# Shaping a nanobody interface against a PadR family regulator

The starting design is a 115-residue nanobody that sits against a PadR family transcriptional regulator from the Bacteroidota/Chlorobiota group, using all three CDRs and part of its framework.

Target sequence: MITRSLATATLRPMVLALLDGRPEYGYQIIARIRKLSGGEIDWTTGTLYPFLHGLENEGLVESFWQAAESAPRRKYYRLTPAGERALEAERTQWQQVHAMLAPLFAGGR

Starting nanobody: QVQLVESGGALVQPGGSLRLSCAASGFTVSKHSMRWYRQAPGKEREWVAGMNKYIDELSYEDSVKGRFTISRDDARNTVYLQMNSLKPEDTAVYYCNVNFDGEYWGQGTQVTVSS

This is the structural model for those sequences.
């Protein structure tokens, strides 16, 4: 099980990546993060919504309201062009972290 | 410069099929997330399908899932939307979209499903 601090550090790249190509609402974002992490990451709305609000203030996502025929009106989030650029920067940084650590661990026979 | 050109829209009967094309120039489609949207008369534009390049995922709005398929041809730099089992409620102008330094949209292609 990964630590809370490491899980928190992944929130930004995971949320941005999940919004790429598809608008999503908060409960669905939580459910998808839990599935992708194999249950290791199970954030609440109390954690996710302040984080999404922060991304919106940075101009990386934008929100809109949409009703479905059989569901209550939901607040959806979508990636802005700035958000897509930030996502690519996140991917590059995590690749760099992996490149630094992987050789150090590979010697453990 | 970035350009998106949609084609393939037509008038079809309910239950019919169409394949929409989005020819891209000024960028490589395989390096970006590509999306289809549609706008019915008097309604706001709504997302239909998308390709997420980061998690290698294809996704669909609930009402089209199982009927529509997004794909791409990298050699032609073109994205497709295969639409099967078309319904009158699928009637709309269909747009493809890519974002990177701004929002880019095509001119749209009209799909009309009517008996």
């Amino acid at each position: 099980m990964i630590t809370r601090s490491l899980a928190t550090a992944t929130l930004r790249p995971m949320v941005l990546a999940l919004l790429d190509g598809r608008p999503e609402y908060g409960y669905q974002i939580i459910a998808r993060i839990r599935k992708l992490s194999g249950g290791e990451i199970d954030w609440t709305t109390g954690t996710l919504y302040p984080f999404l609000h922060g991304l919106e203030n940075e101009g990386l996502v934008e929100s809109f309201w949409q009703a479905a025929e059989s569901a209550p009106r939901r607040k959806y989030y979508r990636l802005t062009p700035a958000g897509e650029r930030a996502l690519e920067a996140e991917r590059t940084q995590w690749q760099q972290v992996h490149a630094m650590l992987a050789p150090l661990f590979a010697g453990g026979r | 410069q970035v350009q998106l050109v949609e084609s393939g829209g037509a008038l079809v009967q309910p239950g019919g099929s169409l394949r929409l094309s989005c020819a891209a120039s000024g960028f490589t489609v395989s390096k970006h997330s590509m999306r289809w949207y549609r706008q019915a008369p008097g309604k706001e534009r709504e997302w239909v399908a998308g390709m997420n390049k980061y998690i290698d995922e294809l996704s669909y709005e609930d009402s089209v899932k199982g009927r529509f398929t997004i794909s791409r041809d990298d050699a032609r730099n073109t994205v497709y939307l295969q639409m099967n089992s078309l319904k009158p409620e699928d009637t709309a102008v269909y747009y493809c979209n890519v974002n990177f330094d701004g929002e880019y949209w095509g001119q749209g292609t009209q799909v009309t499903v009517s008996s």

All structures and binding effects here are predictions, not laboratory measurements. Numbering is sequential along each chain and follows no antibody scheme.

The nanobody's S33, R35, W47, N52 and S59 surround a target loop running from D20 to P23. In CDR2, Y54 lies against target D20, L87 and R91 and hydrogen-bonds to E88, while K53 and E57 form salt bridges with target E88 and R32, respectively. CDR3 meets a target helix at P81 and R85.

## The CDR loops and the target helices

Step 1 substitutes K to I at position 53 of the nanobody, and the modelled interaction is essentially unchanged. The lysine's salt bridge to target E88 disappears, and isoleucine finds no lasting partner, suggesting that this charge pair adds little. The starting design remains the running best.

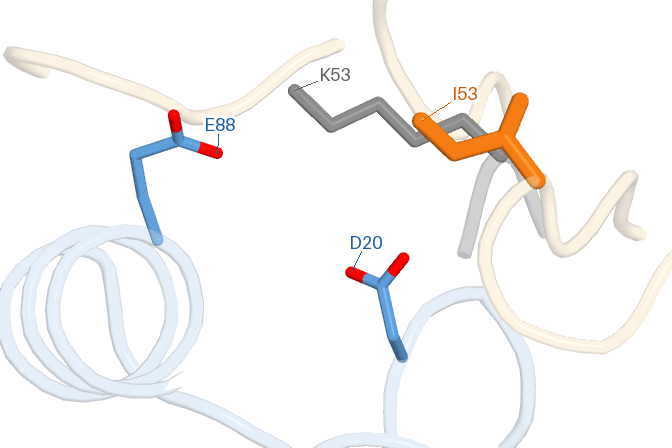
K to I at position 53, with the old side chain gray, the new one orange, and target D20 and E88 blue. These views use one predicted model apiece and draw its polar contacts as dashes; only those that persist from model to model count as bonds in the text.

Step 2, D to S at position 101 in CDR3, also leaves the design level in silico. Aspartate and serine both merely graze target R85, so the negative charge seems to matter little. Nanobody E103 loses its packing against target P81, and the substitution is not kept.

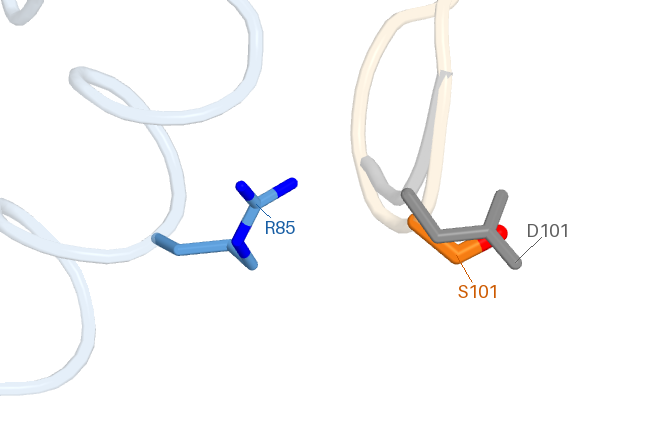
D to S at position 101, beside target R85.

With Y to D at position 54 in step 3, the modelled interaction gets much weaker. No reliable pose emerges for the variant. Aspartate removes the ring that rests on target L87 and R91 and would put a negative charge near target D20 and E88, either of which could explain the loss.

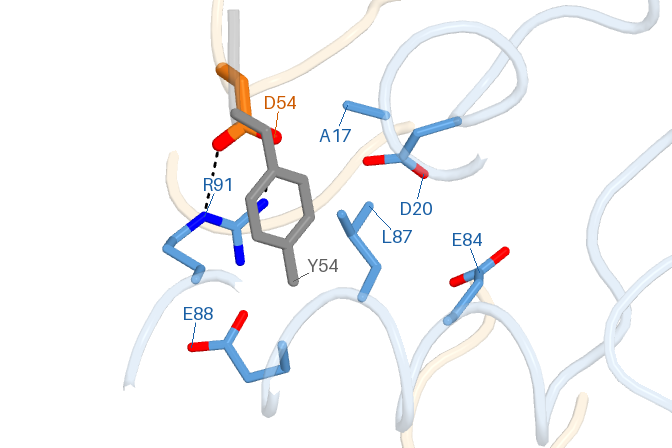
Y to D at position 54, among target D20, L87, E88 and R91.

Step 4 pairs S to A at position 33 in CDR1 with I to L at position 55 in CDR2, and roughly matches the running best in silico. Alanine trades serine's hydrogen bond to target D20 for packing, and leucine settles against target L18, which isoleucine only brushes. The salt bridges from nanobody R35 to target D20 and from K53 to target E88 are lost. Neither substitution is carried forward.

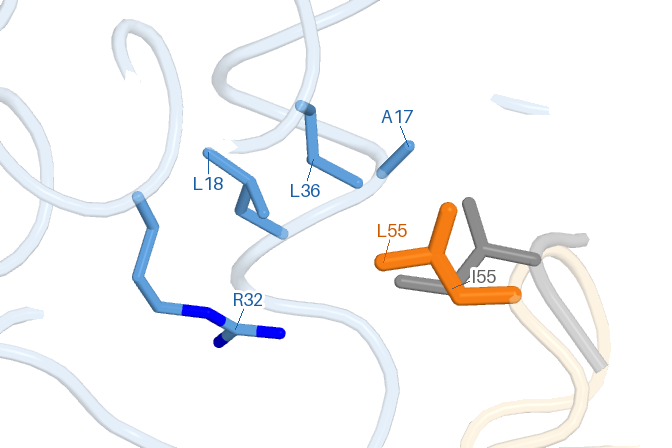
I to L at position 55, near target A17, L18, R32 and L36.

Step 5 combines K to I at position 53 with I to L at position 55, and outperforms the running best in silico. I53 gives up the salt bridge to target E88 and only skims D20, while L55 again makes hydrophobic contact with target L18. Since I53 alone is neutral, leucine appears to help in this setting, although it brings no net gain alongside A33. Both substitutions enter the new running best.

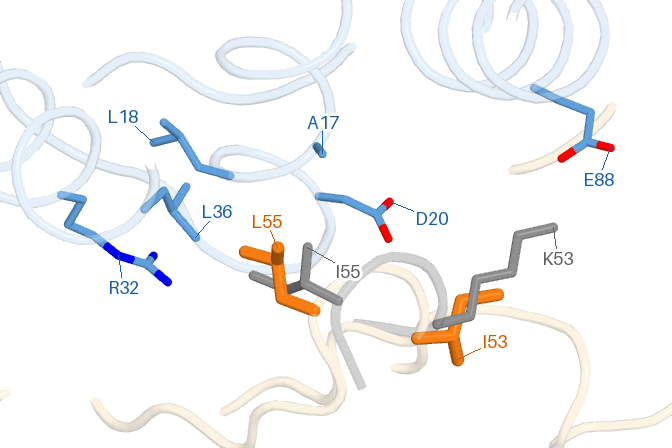
K to I at position 53 and I to L at position 55, with target L18, D20, L36 and E88.

## Around the target's D20 loop

Step 6 makes two CDR2 substitutions, G to Y at position 50 and Y to F at position 54, and the modelled interaction weakens sharply. The complex cannot be placed with confidence. A bulky ring may not fit where glycine lies near target G21, and phenylalanine lacks the hydroxyl for bonding to target E88, but the two effects cannot be separated.

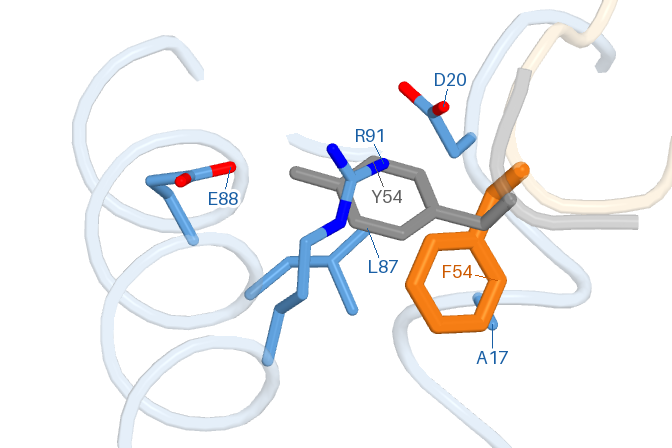
Y to F at position 54, with target D20, L87, E88 and R91.

In step 7, R to N at position 35 in CDR1 underperforms by a wide margin in silico. Arginine forms salt bridges with target D20 and E84 and lies against G21, whereas the variant has no dependable pose. A short, neutral side chain probably cannot serve this acidic patch.

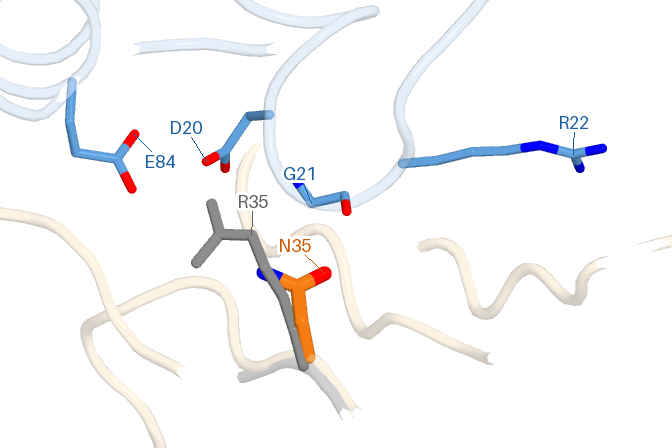
R to N at position 35, facing target D20, G21, R22 and E84.

Step 8 tries N to M at position 52 in CDR2, giving a much weaker modelled interaction. Asparagine hydrogen-bonds to the target backbone at A17 and D20. The variant's placement is uncertain, but methionine is longer and has no amide, so it likely cannot satisfy those backbone groups.

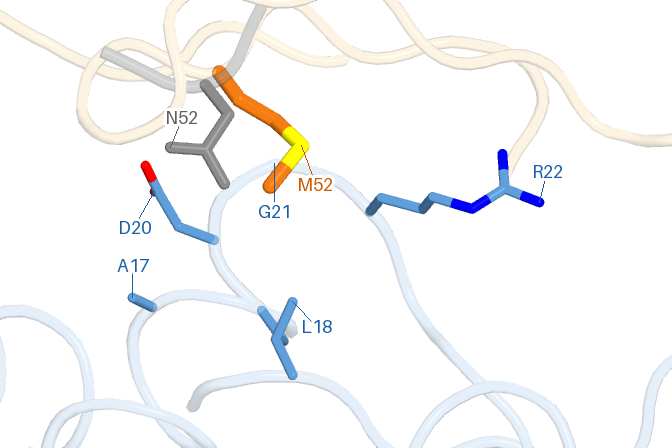
N to M at position 52, beside target A17, L18, D20 and G21.

Step 9 brings L to V at position 55 together with E to L at position 103, and falls far below the running best in silico. Valine may be too short to reach target L18 as leucine does. In CDR3, E103 has only a glancing contact with target P81, though replacing it also removes a charge. With both changed and no trustworthy pose, the cause stays open.

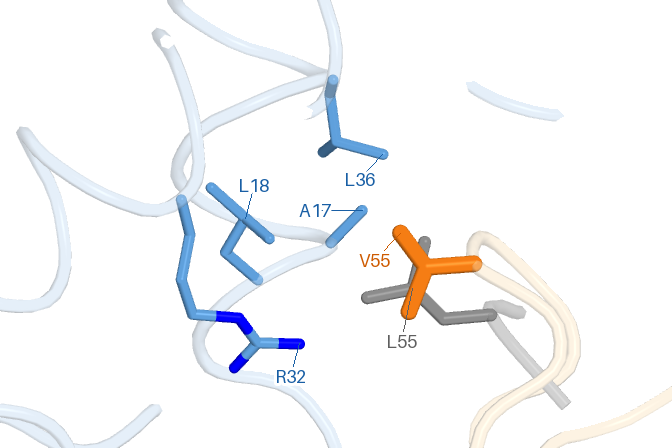
L to V at position 55, near target A17, L18, R32 and L36.

After R to Y at position 35 in step 10, the modelled interaction is far weaker, and no convincing pose appears. Tyrosine is large but cannot form arginine's salt bridges with target D20 and E84. Taken with the asparagine result, this suggests that the site needs positive charge as well as reach. The step 5 design remains the running best.

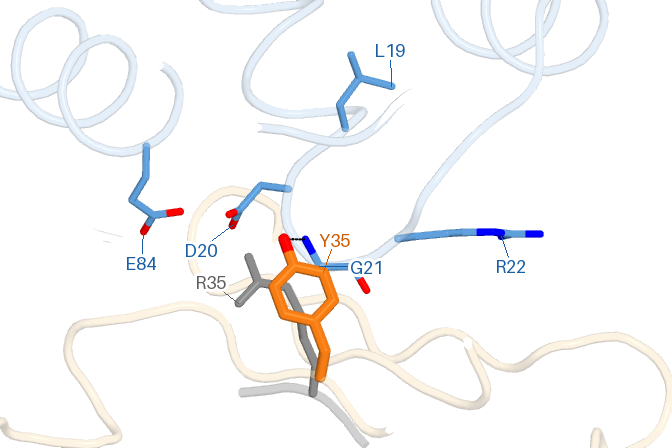
R to Y at position 35, facing target D20, G21, R22 and E84.

## CDR3 and the helix around target E84

Step 11 substitutes F to L at position 100 in CDR3, and the modelled interaction gets stronger. Phenylalanine only brushes target P81, E84 and R85. With leucine, the backbone regains the starting design's hydrogen bond to R85, and nanobody E103 gains a salt bridge to target R78. The smaller side chain may help indirectly, by letting the loop seat better. L100 joins the running best.

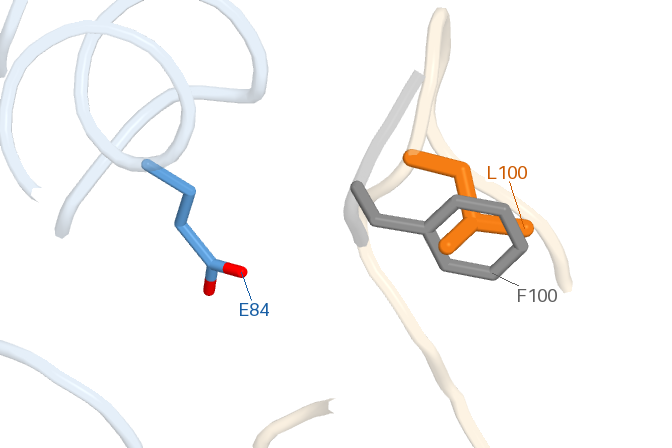
F to L at position 100, beside target E84.

Step 12 repeats R to N at position 35 on this new background, and it underperforms heavily in silico. Asparagine still touches target G21, but the salt bridges to D20 and E84 are gone, as is the hydrogen bond from framework W47 to the G21 backbone. The altered CDR3 apparently cannot compensate, so R35 stays.

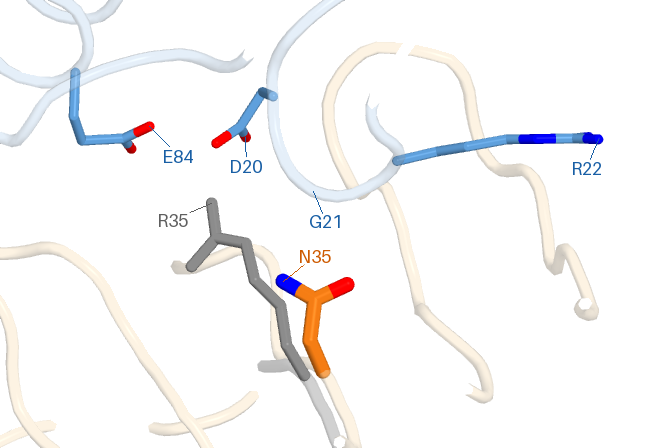
R to N at position 35, with target D20, G21, R22 and E84.

Step 13 couples Y to N at position 54 with E to R at position 103, and the modelled interaction gets much weaker. N54 hydrogen-bonds to target D20 and still meets L87, but loses tyrosine's contacts with E88 and R91. R103 pairs with target E62, yet sits near the like charge of R78, glutamate's former partner. Either change could be costly, despite a new hydrogen bond from nanobody Y37 to target R78.

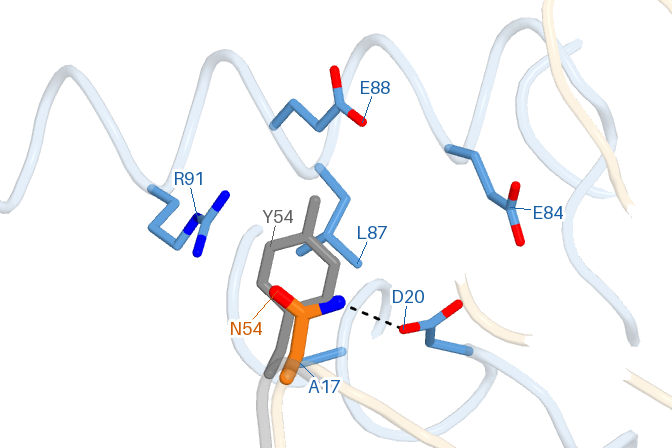
Y to N at position 54, among target D20, L87, E88 and R91.

## CDR2 and CDR1 beside target L18 and D20

In step 14, Y to W at position 54 and L to S at position 55 together underperform greatly in silico. Tryptophan keeps tyrosine's packing partners but hydrogen-bonds to target D20 instead of E88, and serine loses leucine's hold on target A17 and L18. Nanobody W47 and E57 gain polar contacts with target Q66 and R22, respectively, which seem to be poor compensation.

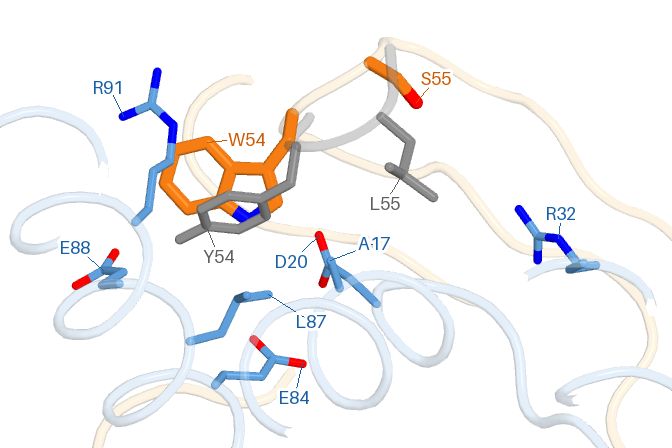
Y to W at position 54 and L to S at position 55, with target A17, D20, L87, E88 and R91.

Step 15 introduces Y to F at position 54 and L to E at position 55, leaving the modelled interaction much weaker. Phenylalanine rests on target L87 and R91 without the bond to E88, while glutamate puts a charge at a hydrophobic site and hardly reaches target A17. The links from nanobody R35, N52 and E57 to target D20, A17 and R32, respectively, also vanish as the framework picks up target Q66, suggesting a shifted fit. The step 11 design stays the running best.

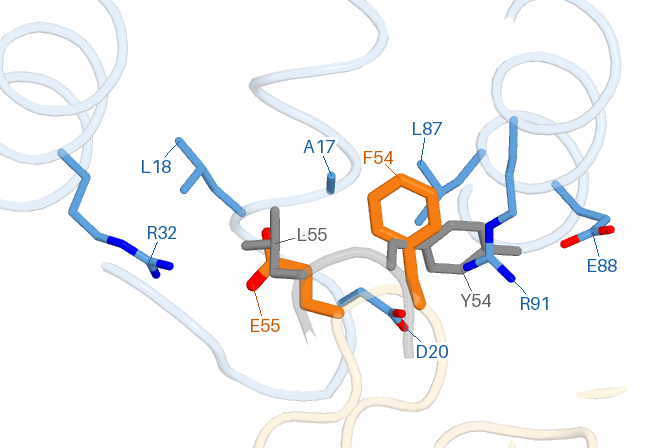
Y to F at position 54 and L to E at position 55, with target A17, L18, L87, E88 and R91.

Step 16 makes S to A at position 33 alone, and it outperforms the running best in silico. Alanine packs against target D20 where serine made a hydrogen bond. D20 also loses its salt bridge with nanobody R35 but gains a hydrogen bond to the backbone of I53. A33 is kept, and because it gives no net gain in step 4, its benefit probably depends on the surrounding sequence.

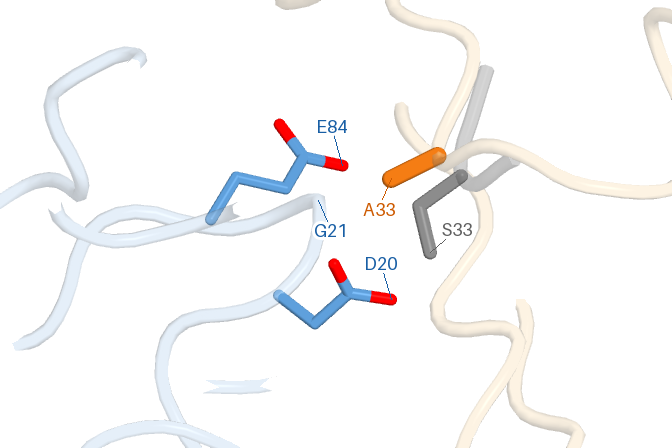
S to A at position 33, near target D20, G21 and E84.

## The interface as a whole

The best design overall carries A33, I53, L55 and L100. It far outperforms the starting design in silico, although its interface is predicted with only moderate confidence.

Final nanobody: QVQLVESGGALVQPGGSLRLSCAASGFTVSKHAMRWYRQAPGKEREWVAGMNIYLDELSYEDSVKGRFTISRDDARNTVYLQMNSLKPEDTAVYYCNVNLDGEYWGQGTQVTVSS

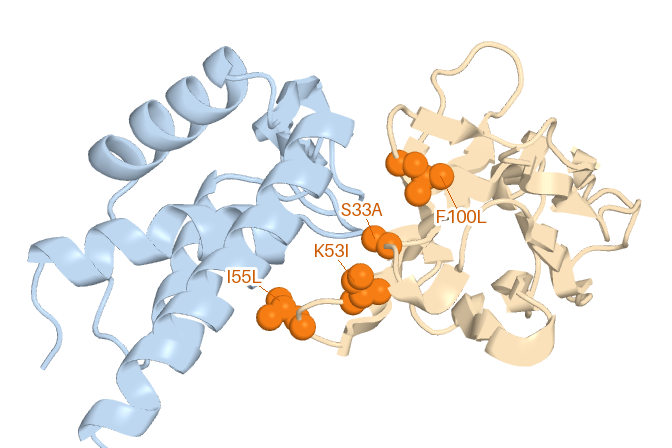
The final complex, with the target pale blue, the nanobody pale orange and the side chains that differ from the start as orange spheres.

The predictions favor a binder built around R35, N52 and Y54: a long, positive side chain reaching target E84, a compact amide bonding to the target backbone at A17 and D20, and an aromatic ring lying on target L87 and R91 with a hydroxyl for E88.

Around that core, they favor modest nonpolar side chains: alanine at 33 against target D20, leucine at 55 against target L18 and L36, accompanied by isoleucine at 53, and leucine at 100, where the backbone meets target R85. The salt bridges from K53 to target E88 and from R35 to target D20 appear dispensable.

The predictions disfavor removing the charge at 35, placing methionine at 52 or placing aspartate at 54. Other replacements for Y54, shorter or polar residues at 55, bulk at 50 and loss of E103 also look risky, though that evidence comes only from paired substitutions.